Engineer: The site on the type I-E CRISPR-associated protein Cse2/CasB, from Lactobacillaceae, mixes acidic, basic and aromatic side chains across helices and loops. How does a nanobody cover such a surface without burying charges that have no partner?

The target sequence is: MGKIEKVTDRIIRSLWRDGKPDKAVLSNVRGAATLLSRQAQSVWPVMMANLDEKMLSRDGRPTYAETAVYAAIRFYAIHQQGQTQFVYSSVHGDDENKGVSLFKALAQLRNQPDRQEALDRRVKALLATSNVASMIQSLSHLVSILKATNPTIRIDYALLAQDLYDAQFGVDVANQVHLRWGQQYYWSTKNQKTTEGEKN

The starting nanobody is: DVQLVESGGGLVQAGGSLRLSCAASGFTLSDYEMYWGRQAPGKGREWVSDIQYDGFRIYYASSVKGRFTISRDNAKNTLYLQMNNLKPEDTALYYCVKRVAWGDERDEVWGQGTQVTVSS

In silico complex, binder last:
């Protein structure tokens, strides 16, 4: 489990508060597209309590770590809204509590014929961008789609944070992250029976 | 006083192997992201391989994947690049780079580099 994964896992669990979620903070984060917005400041205390000193900005520009962790917290907050069950879990959890990566979860939605074309278009656009802000915006829309369709699924938002952190290291690394997301999305849905059955 | 000293370069025949070392001083190597870059004659700098501070996420350029292995020894504060099945196109000056933790490029520290020459 990478360091960004560990920190993001702690922060999300801290915001869930064992079934008494910090609704004020989660609501503010949902409305705050970037870490630097005034509304995002309500999450800063829990972020600063859990980020290593070396992850913190020294000049007021968000670090790659701060950007990735905040984005994942916000994706979690969007998904958790209105849910009584915890919608976060690690892919390393027990079988009963095991989370799913976002793109594997989206692959399950892809099996619905009336959703496949629109979902494929959004995923293709996401995988074609190397601009991190655009990538984060596209991911937030995909999370909203997932929530509308399968609201109780448990997503590993900490793994997503680690992927977003990695994707900021330049085009070559971002492309490898995108390949991994594409494999999760397209390889899982390439299962012959689900894909062939939908054509009939 | 941060320093990076690469070693282990040399002349090798195609298909051969070399192990590059990058001795770090003035900082704890495992607190930072480290990467190897290279610069071939008449070309710009090329990113080769990246290792996160905890060794959990490792990335390779497609041109070297499966042939090169990045690693580190925290007790020796040393980064390594094991290069196998070397090709003439791998001929370059190889640098190790200390990235400022968590993605502030302004504070990158570069070593002087070690020359690798692969003959056909």
């Amino acid at each position: 489990m990478g360091k960004i994964e560990k920190v993001t896992d702690r922060i999300i669990r801290s915001l869930w508060r064992d079934g008494k979620p910090d609704k004020a903070v989660l609501s503010n984060v949902r409305g705050a597209a970037t870490l630097l917005s005034r509304q995002a400041q309500s999450v800063w205390p829990v972020m600063m309590a859990n980020l290593d000193e070396k992850m913190l900005s020294r000049d007021g520009r968000p670090t790659y770590a701060e950007t990735a962790v905040y984005a994942a917290i916000r994706f979690y907050a969007i998904h958790q809204q209105g849910q009584t069950q915890f919608v976060y879990s690690s892919v390393h959890g027990d079988d009963e509590n095991k989370g799913v990566s976002l793109f594997k979860a989206l692959a399950q939605l892809r099996n619905q014929p009336d959703r496949q074309e629109a979902l494929d278009r959004r995923v293709k656009a996401l995988l074609a961008t190397s601009n991190v802000a655009s990538m984060i915006q596209s991911l937030s829309h995909l999370v909203s789609i997932l929530k509308a369709t399968n609201p109780t699924i448990r997503i590993d938002y900490a793994l997503l944070a680690q992927d977003l952190y990695d994707a900021q290291f330049g085009v070559d690394v971002a492309n490898q992250v995108h390949l991994r997301w594409g494999q999760q999305y397209y390889w899982s849905t390439k299962n012959q029976k689900t894909t062939e059955g939908e054509k009939n | 006083d941060v320093q990076l000293v690469e070693s282990g370069g040399g002349l090798v025949q195609a298909g051969g192997s070399l192990r590059l070392s990058c001795a770090a001083s003035g900082f704890t190597l495992s607190d930072y992201e480290m990467y190897w870059g290279r610069q071939a004659p008449g070309k710009g700098r090329e990113w080769v391989s990246d290792i996160q501070y905890d060794g959990f996420r490792i990335y390779y350029a497609s041109s070297v994947k499966g042939r090169f292995t990045i690693s580190r020894d925290n007790a020796k504060n040393t980064l390594y690049l094991q290069m196998n099945n070397l090709k003439p196109e791998d001929t370059a000056l190889y640098y190790c780079v200390k990235r400022v933790a968590w993605g502030d490029e302004r504070d990158e520290v570069w070593g002087q580099g070690t020359q690798v020459t692969v003959s056909s």

Analyst: Every structure and outcome here is a computational prediction, and none comes from an assay. Numbering is sequential along each chain, not by an antibody scheme. Each mutant is compared with the template, the best design so far. Replacements are always in the binder, and the residues they contact are the target's.

Engineer: What does V100I+A101P+W102Y do in CDR3? V100 and A101 have no lasting contacts, while W102 lies against the target's K54, M55 and T63.

Analyst: It outperforms the start in silico and becomes the template. Y102 rests on S57 and T63, P101 grazes T63 and Y64, and I100 still has no steady partner. Proline may stiffen the loop and tyrosine may fit it better, but the credit cannot be divided.

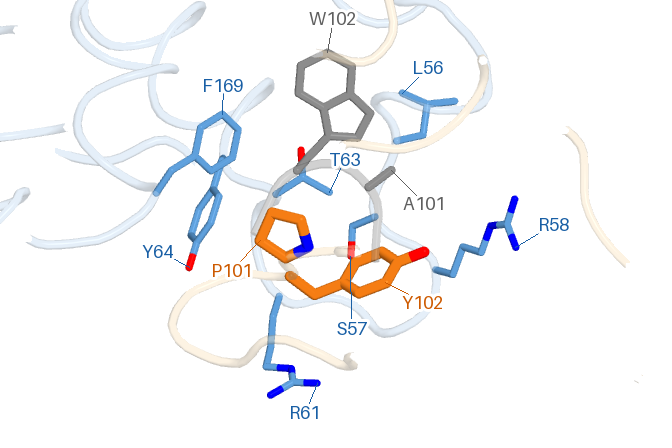
W102Y and A101P near target S57, T63 and Y64, with old side chains gray, new ones orange and target residues blue. Throughout, dashed lines are the polar contacts of just the one model drawn; a bond that most other predictions lack is treated as absent in the text.

Engineer: And G103P, where the glycine only brushes the target's Y64?

Analyst: The predicted effect is positive, and the replacement is kept. P103 now sits against Y64. Proline probably offers that aromatic ring a nonpolar surface while restricting a flexible backbone.

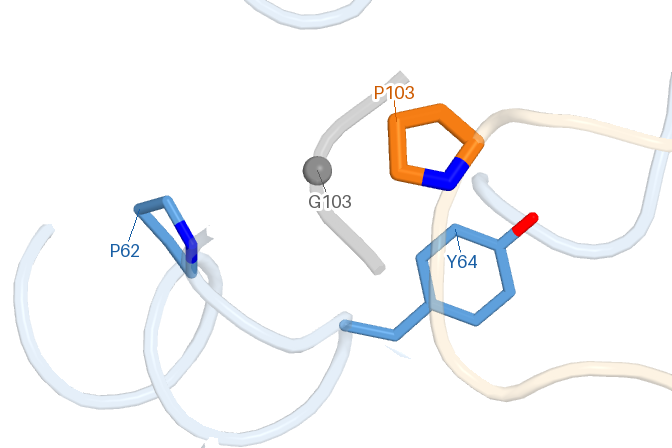
G103P beside target P62 and Y64.

Engineer: R99 in CDR3 leans on the target's F169 and hydrogen-bonds to its backbone. What happens with R99L?

Analyst: Predicted binding is weaker. Leucine still touches F169, but its side chain cannot donate a hydrogen bond, which is the likely cost.

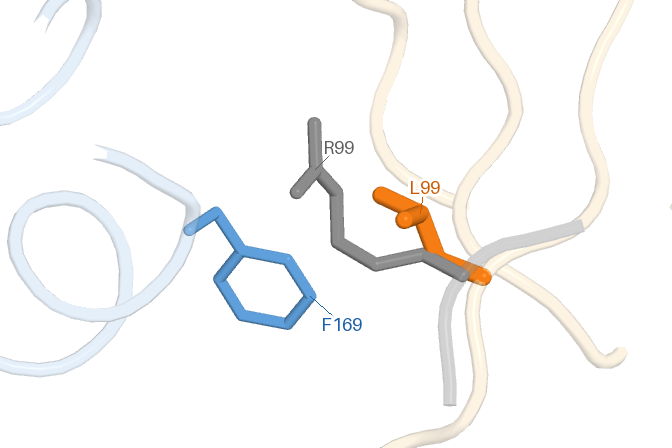
R99L next to target F169.

Engineer: How about R99N, a polar replacement for the same arginine?

Analyst: It underperforms by a wide margin in silico, so R99 stays. Asparagine also touches F169 without the backbone bond. Arginine seems to supply both reach and a donor, and polarity alone is no substitute.

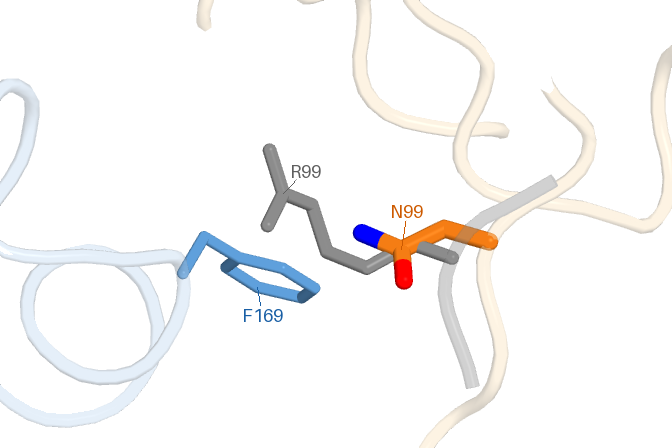
R99N next to target F169.

Engineer: Y102 now lies along the target's S57, R61, P62 and T63 and bonds to the backbone of R58, while its own backbone bonds to Y64. What does Y102L do?

Analyst: It is expected to reduce affinity sharply. Leucine retains only the T63 contact and the backbone bond to Y64. A short, branched side chain apparently cannot span this target loop as tyrosine does.

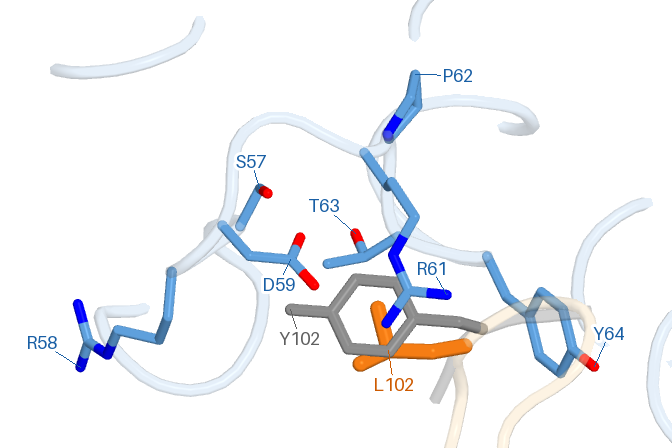
Y102L against the target stretch from S57 to Y64.

Engineer: In CDR2, D50 touches the target's V173. What about D50M?

Analyst: The predicted effect is negative. Methionine contacts F169 instead of V173. That exchange does not clearly explain the loss, but a nonpolar neighbor is evidently no guarantee that a greasier residue helps.

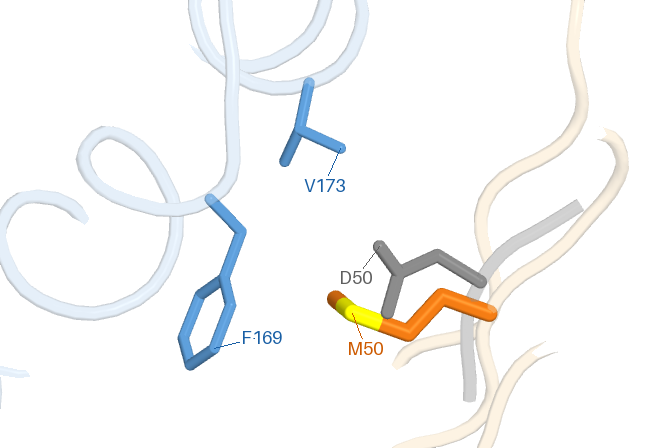
D50M with target F169 and V173.

Engineer: Q52 contacts the target's Y165 and F169 and hydrogen-bonds to D166, while F56 covers M1, G2 and Q162. How does Q52W+F56G fare?

Analyst: It is predicted to destabilize the complex severely. No reliable pose emerges, so there are no new contacts to describe. Crowding at 52 and the missing ring at 56 are both plausible causes.

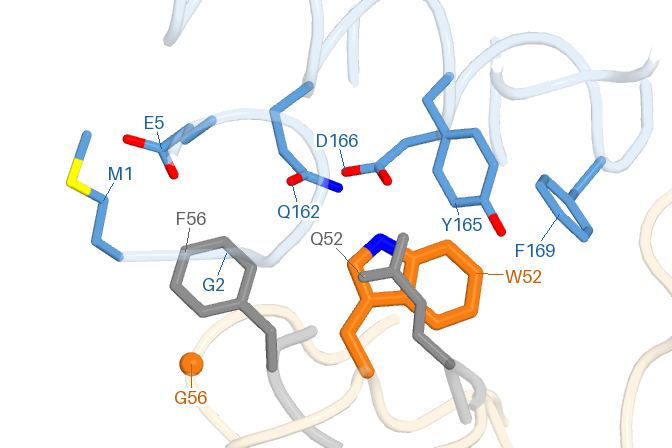
Q52W+F56G with target M1, G2, Q162, Y165, D166 and F169.

Engineer: And Q52R+F56G, starting from those same contacts?

Analyst: Predicted binding is weaker than the template's. R52 touches only F169, G56 has no lasting partner, and the binder's R57 stops packing against D166. Arginine forms no salt bridge from position 52 despite the nearby acid. Both mutants share F56G, so neither isolates the role of glutamine.

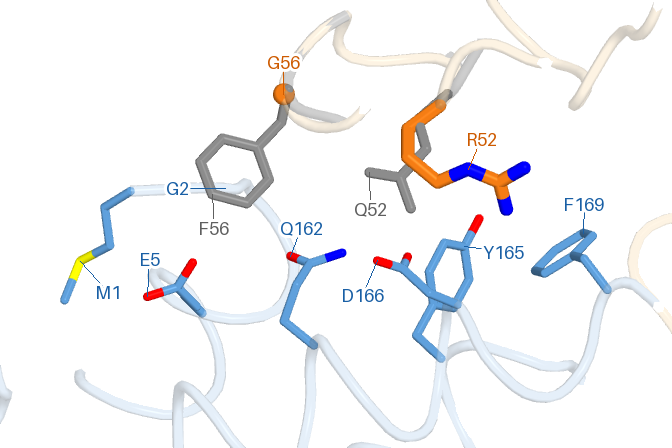
Q52R+F56G with target M1, G2, Q162, Y165, D166 and F169.

Engineer: Y53, also in CDR2, rests on the target's K3 and K54. What follows from Y53V?

Analyst: This mutant underperforms in silico. Valine reaches only K3, and the binder also loses the bond from Q52 to D166 and the packing of D54 against K3. A broad ring probably suits the long carbon stems of these lysines better.

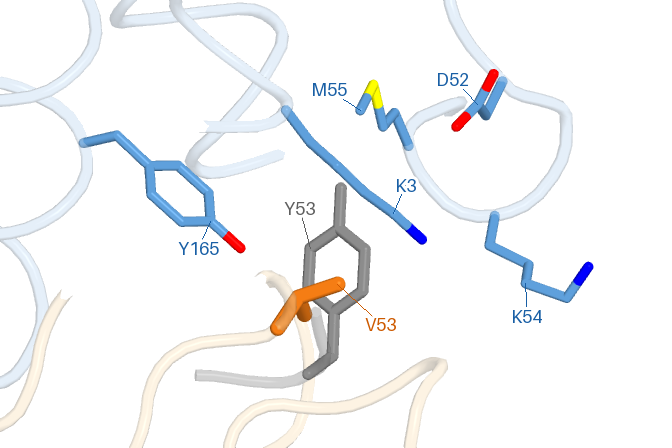
Y53V near target K3 and K54.

Engineer: In CDR1, E33 hydrogen-bonds to the target's Y165 and lies against both Y165 and F169. What does E33N give?

Analyst: It is expected to enhance affinity and joins the template. N33 keeps the Y165 bond and the F169 contact. Elsewhere, the binder's F56 gains contact with E5, while R57 loses its packing against D166. A neutral amide is likely cheaper to bury beside aromatic rings than a carboxylate.

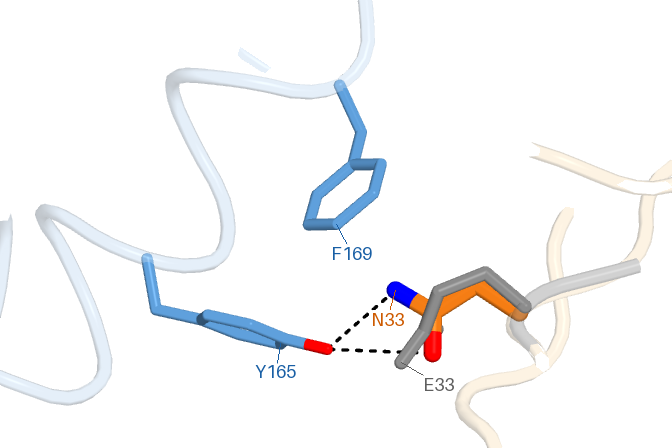
E33N beside target Y165 and F169.

Engineer: Take D31E+F56Y+Y102R. In this template, D31 forms a salt bridge with the target's K54, F56 covers M1, G2, E5 and Q162, and Y102 contacts D59, R61 and T63.

Analyst: The combination is predicted to destabilize the complex. E31 still touches K54, but a backbone hydrogen bond replaces the salt bridge. Y56 bonds to E5 and leaves Q162. R102 pairs with D59 yet sits near the positive R61, so repulsion may offset that gain. No single replacement can be blamed.

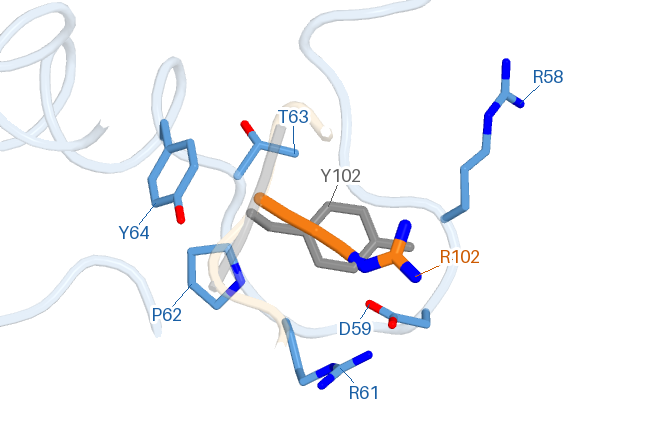
Y102R among target D59, R61, T63 and Y64.

Engineer: What about N33H+Q52M? N33 engages the target's Y165 and F169, and Q52 now hydrogen-bonds to Q162 and D166 while touching Y165.

Analyst: Predicted binding is much weaker. H33 preserves the Y165 bond, whereas M52 lies against D166 and F169 with no hydrogen bonds. The binder's framework Y60 also loses its backbone bond to Q176. Covering an acid with a nonpolar side chain may be costly, though the bulkier histidine could contribute.

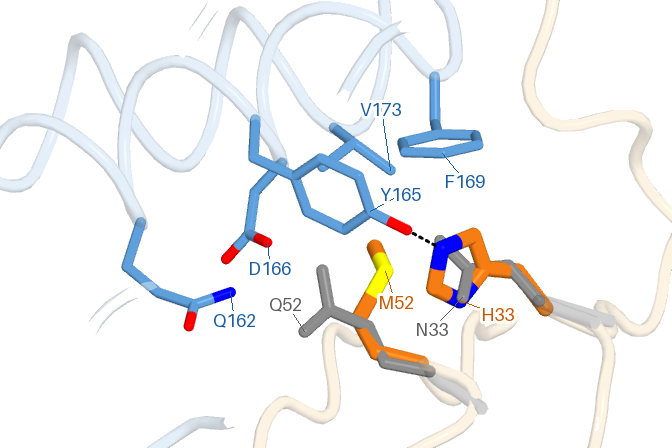
N33H+Q52M with target Q162, Y165, D166 and F169.

Engineer: Y102F removes only the hydroxyl from the residue contacting the target's D59, R61 and T63. What is the result?

Analyst: It is expected to reduce affinity. F102 touches T63 and bonds through its backbone to Y64, but no longer meets D59 or R61. The hydroxyl probably helps seat the ring on this polar loop. Leucine's larger loss, though on an earlier template, suggests that the ring matters too.

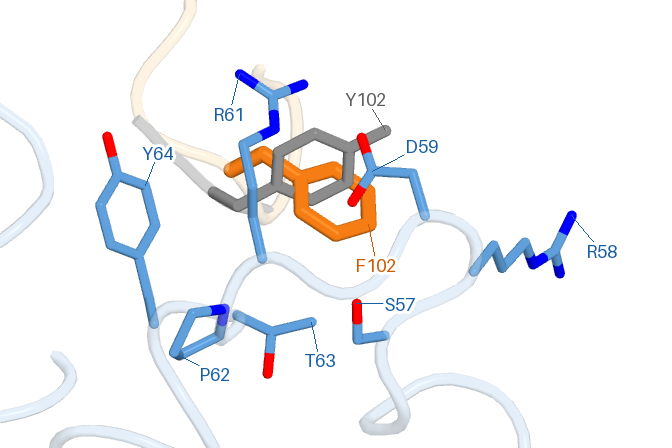
Y102F near target D59, R61, T63 and Y64.

Engineer: N33Y+F56G+Y102W alters all three CDRs, where they meet the target's Y165 and F169, its N-terminus and its loop around R61. How does it do?

Analyst: The predicted effect is strongly negative, and the binder cannot be placed with confidence. Added bulk at 33 and 102 or the loss of the ring at 56 could each contribute, but there are no contacts to settle it.

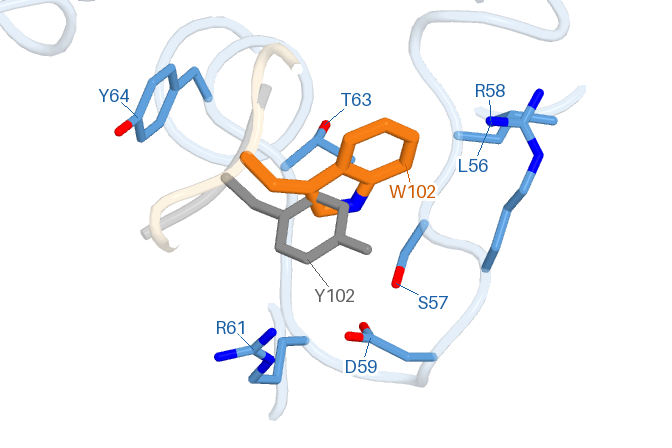
Y102W with target S57, D59, R61 and T63.

Engineer: R57 in CDR2 forms salt bridges with the target's D163 and D166, close to R180. Y102 lies on the loop around R61, and P103 on Y64. What does R57K+Y102F+P103R do?

Analyst: It underperforms heavily in silico, again without a trustworthy pose. Y102F is already unfavorable alone. Lysine may bridge the acids less well, and R103 gives up proline's rigidity, but both explanations are conjecture.

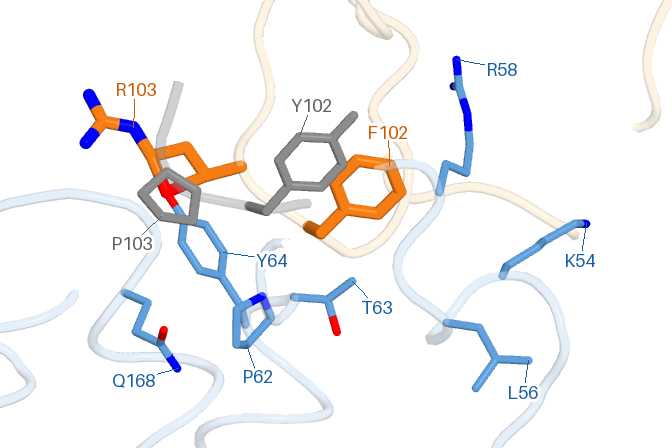
Y102F and P103R with target R58, P62, T63 and Y64.

Engineer: And Y59G+I100V? Y59 in CDR2 hydrogen-bonds to the target's D166 and R180 and touches V173 and Q176, while I100 only skims Y64 and F169.

Analyst: Predicted binding is far weaker, and the binder adopts a different pose. G59 just grazes R61, and V100 grazes F169. Losing the tyrosine's network is the likelier cause, although it is not tested alone.

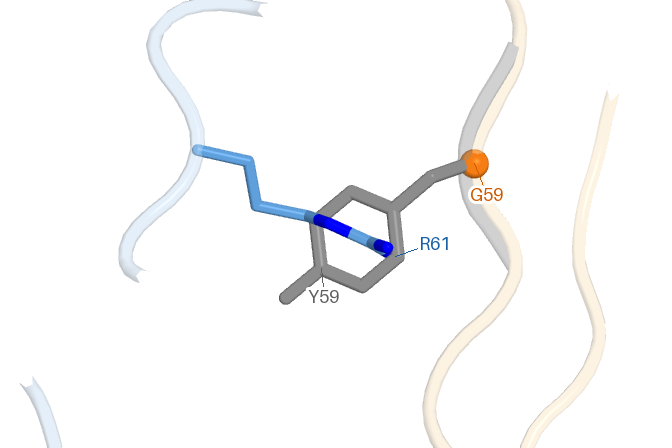
Y59G with target R61.

Engineer: What about D31Y+R106P? D31 in CDR1 touches the target's K54 and forms a salt bridge with it, while R106 in CDR3 has no lasting contact in this template.

Analyst: The pair is predicted to stabilize the complex and is carried forward. Y31 lies against K54 without the salt bridge, and P106 has no steady partner. The binder's R57 regains packing against D166, and Y59 against V177. The ring may suit the lysine's stem, or proline may steady CDR3, and the two effects cannot be separated.

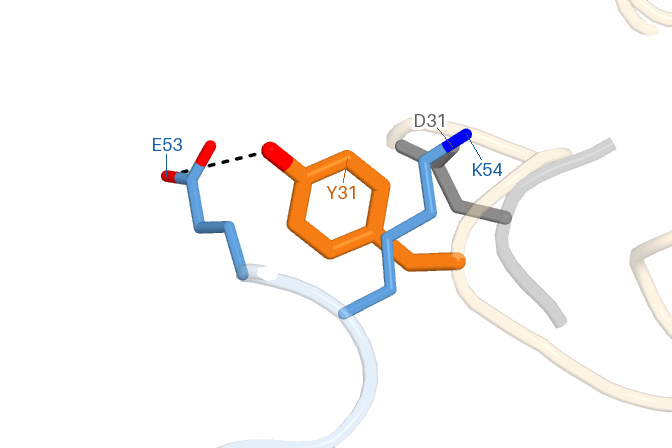
D31Y beside target E53 and K54.

Engineer: Which design comes out best overall?

Analyst: That one, carrying D31Y+E33N+V100I+A101P+W102Y+G103P+R106P. Its predicted binding is far stronger than the start's, and its interface is modelled with confidence.

Its sequence is: DVQLVESGGGLVQAGGSLRLSCAASGFTLSYYNMYWGRQAPGKGREWVSDIQYDGFRIYYASSVKGRFTISRDNAKNTLYLQMNNLKPEDTALYYCVKRIPYPDEPDEVWGQGTQVTVSS

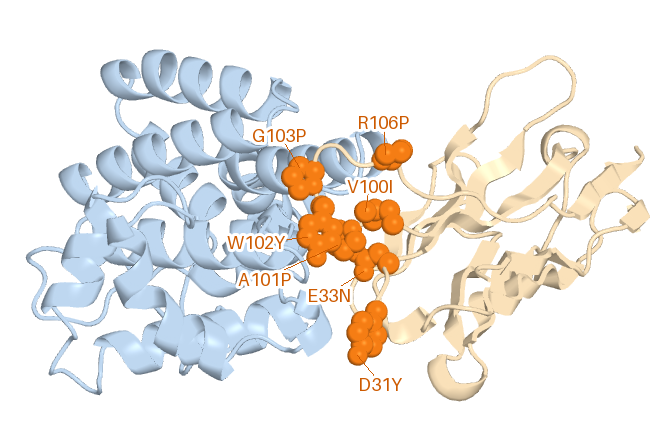
The final complex, with the target pale blue, the binder pale orange and side chains that differ from the start as orange spheres.

Engineer: So what does this target want from a binder?

Analyst: The predictions favor polar partners for the target's helical patch around D166: an amide at binder position 52, arginine at 57 and tyrosine at 59, with framework W47 nearby on D172 and V173. Beside the target's Y165 and F169, they favor a small neutral amide at 33, aspartate over methionine at 50, and an arginine at 99 that reaches the backbone.

Aromatic rings at binder positions 31, 53 and 56 cover the target's lysines and N-terminus. In CDR3, tyrosine at 102, flanked by prolines, suits the target stretch from S57 to Y64. The support for 31, 52, 56, 57, 59 and 101 comes only from contacts and combined replacements, so it is less certain.

The predictions disfavor trimming the interface aromatics to small or aliphatic residues, shortening R99, removing the hydroxyl of Y102, and trading hydrogen bonds for nonpolar bulk.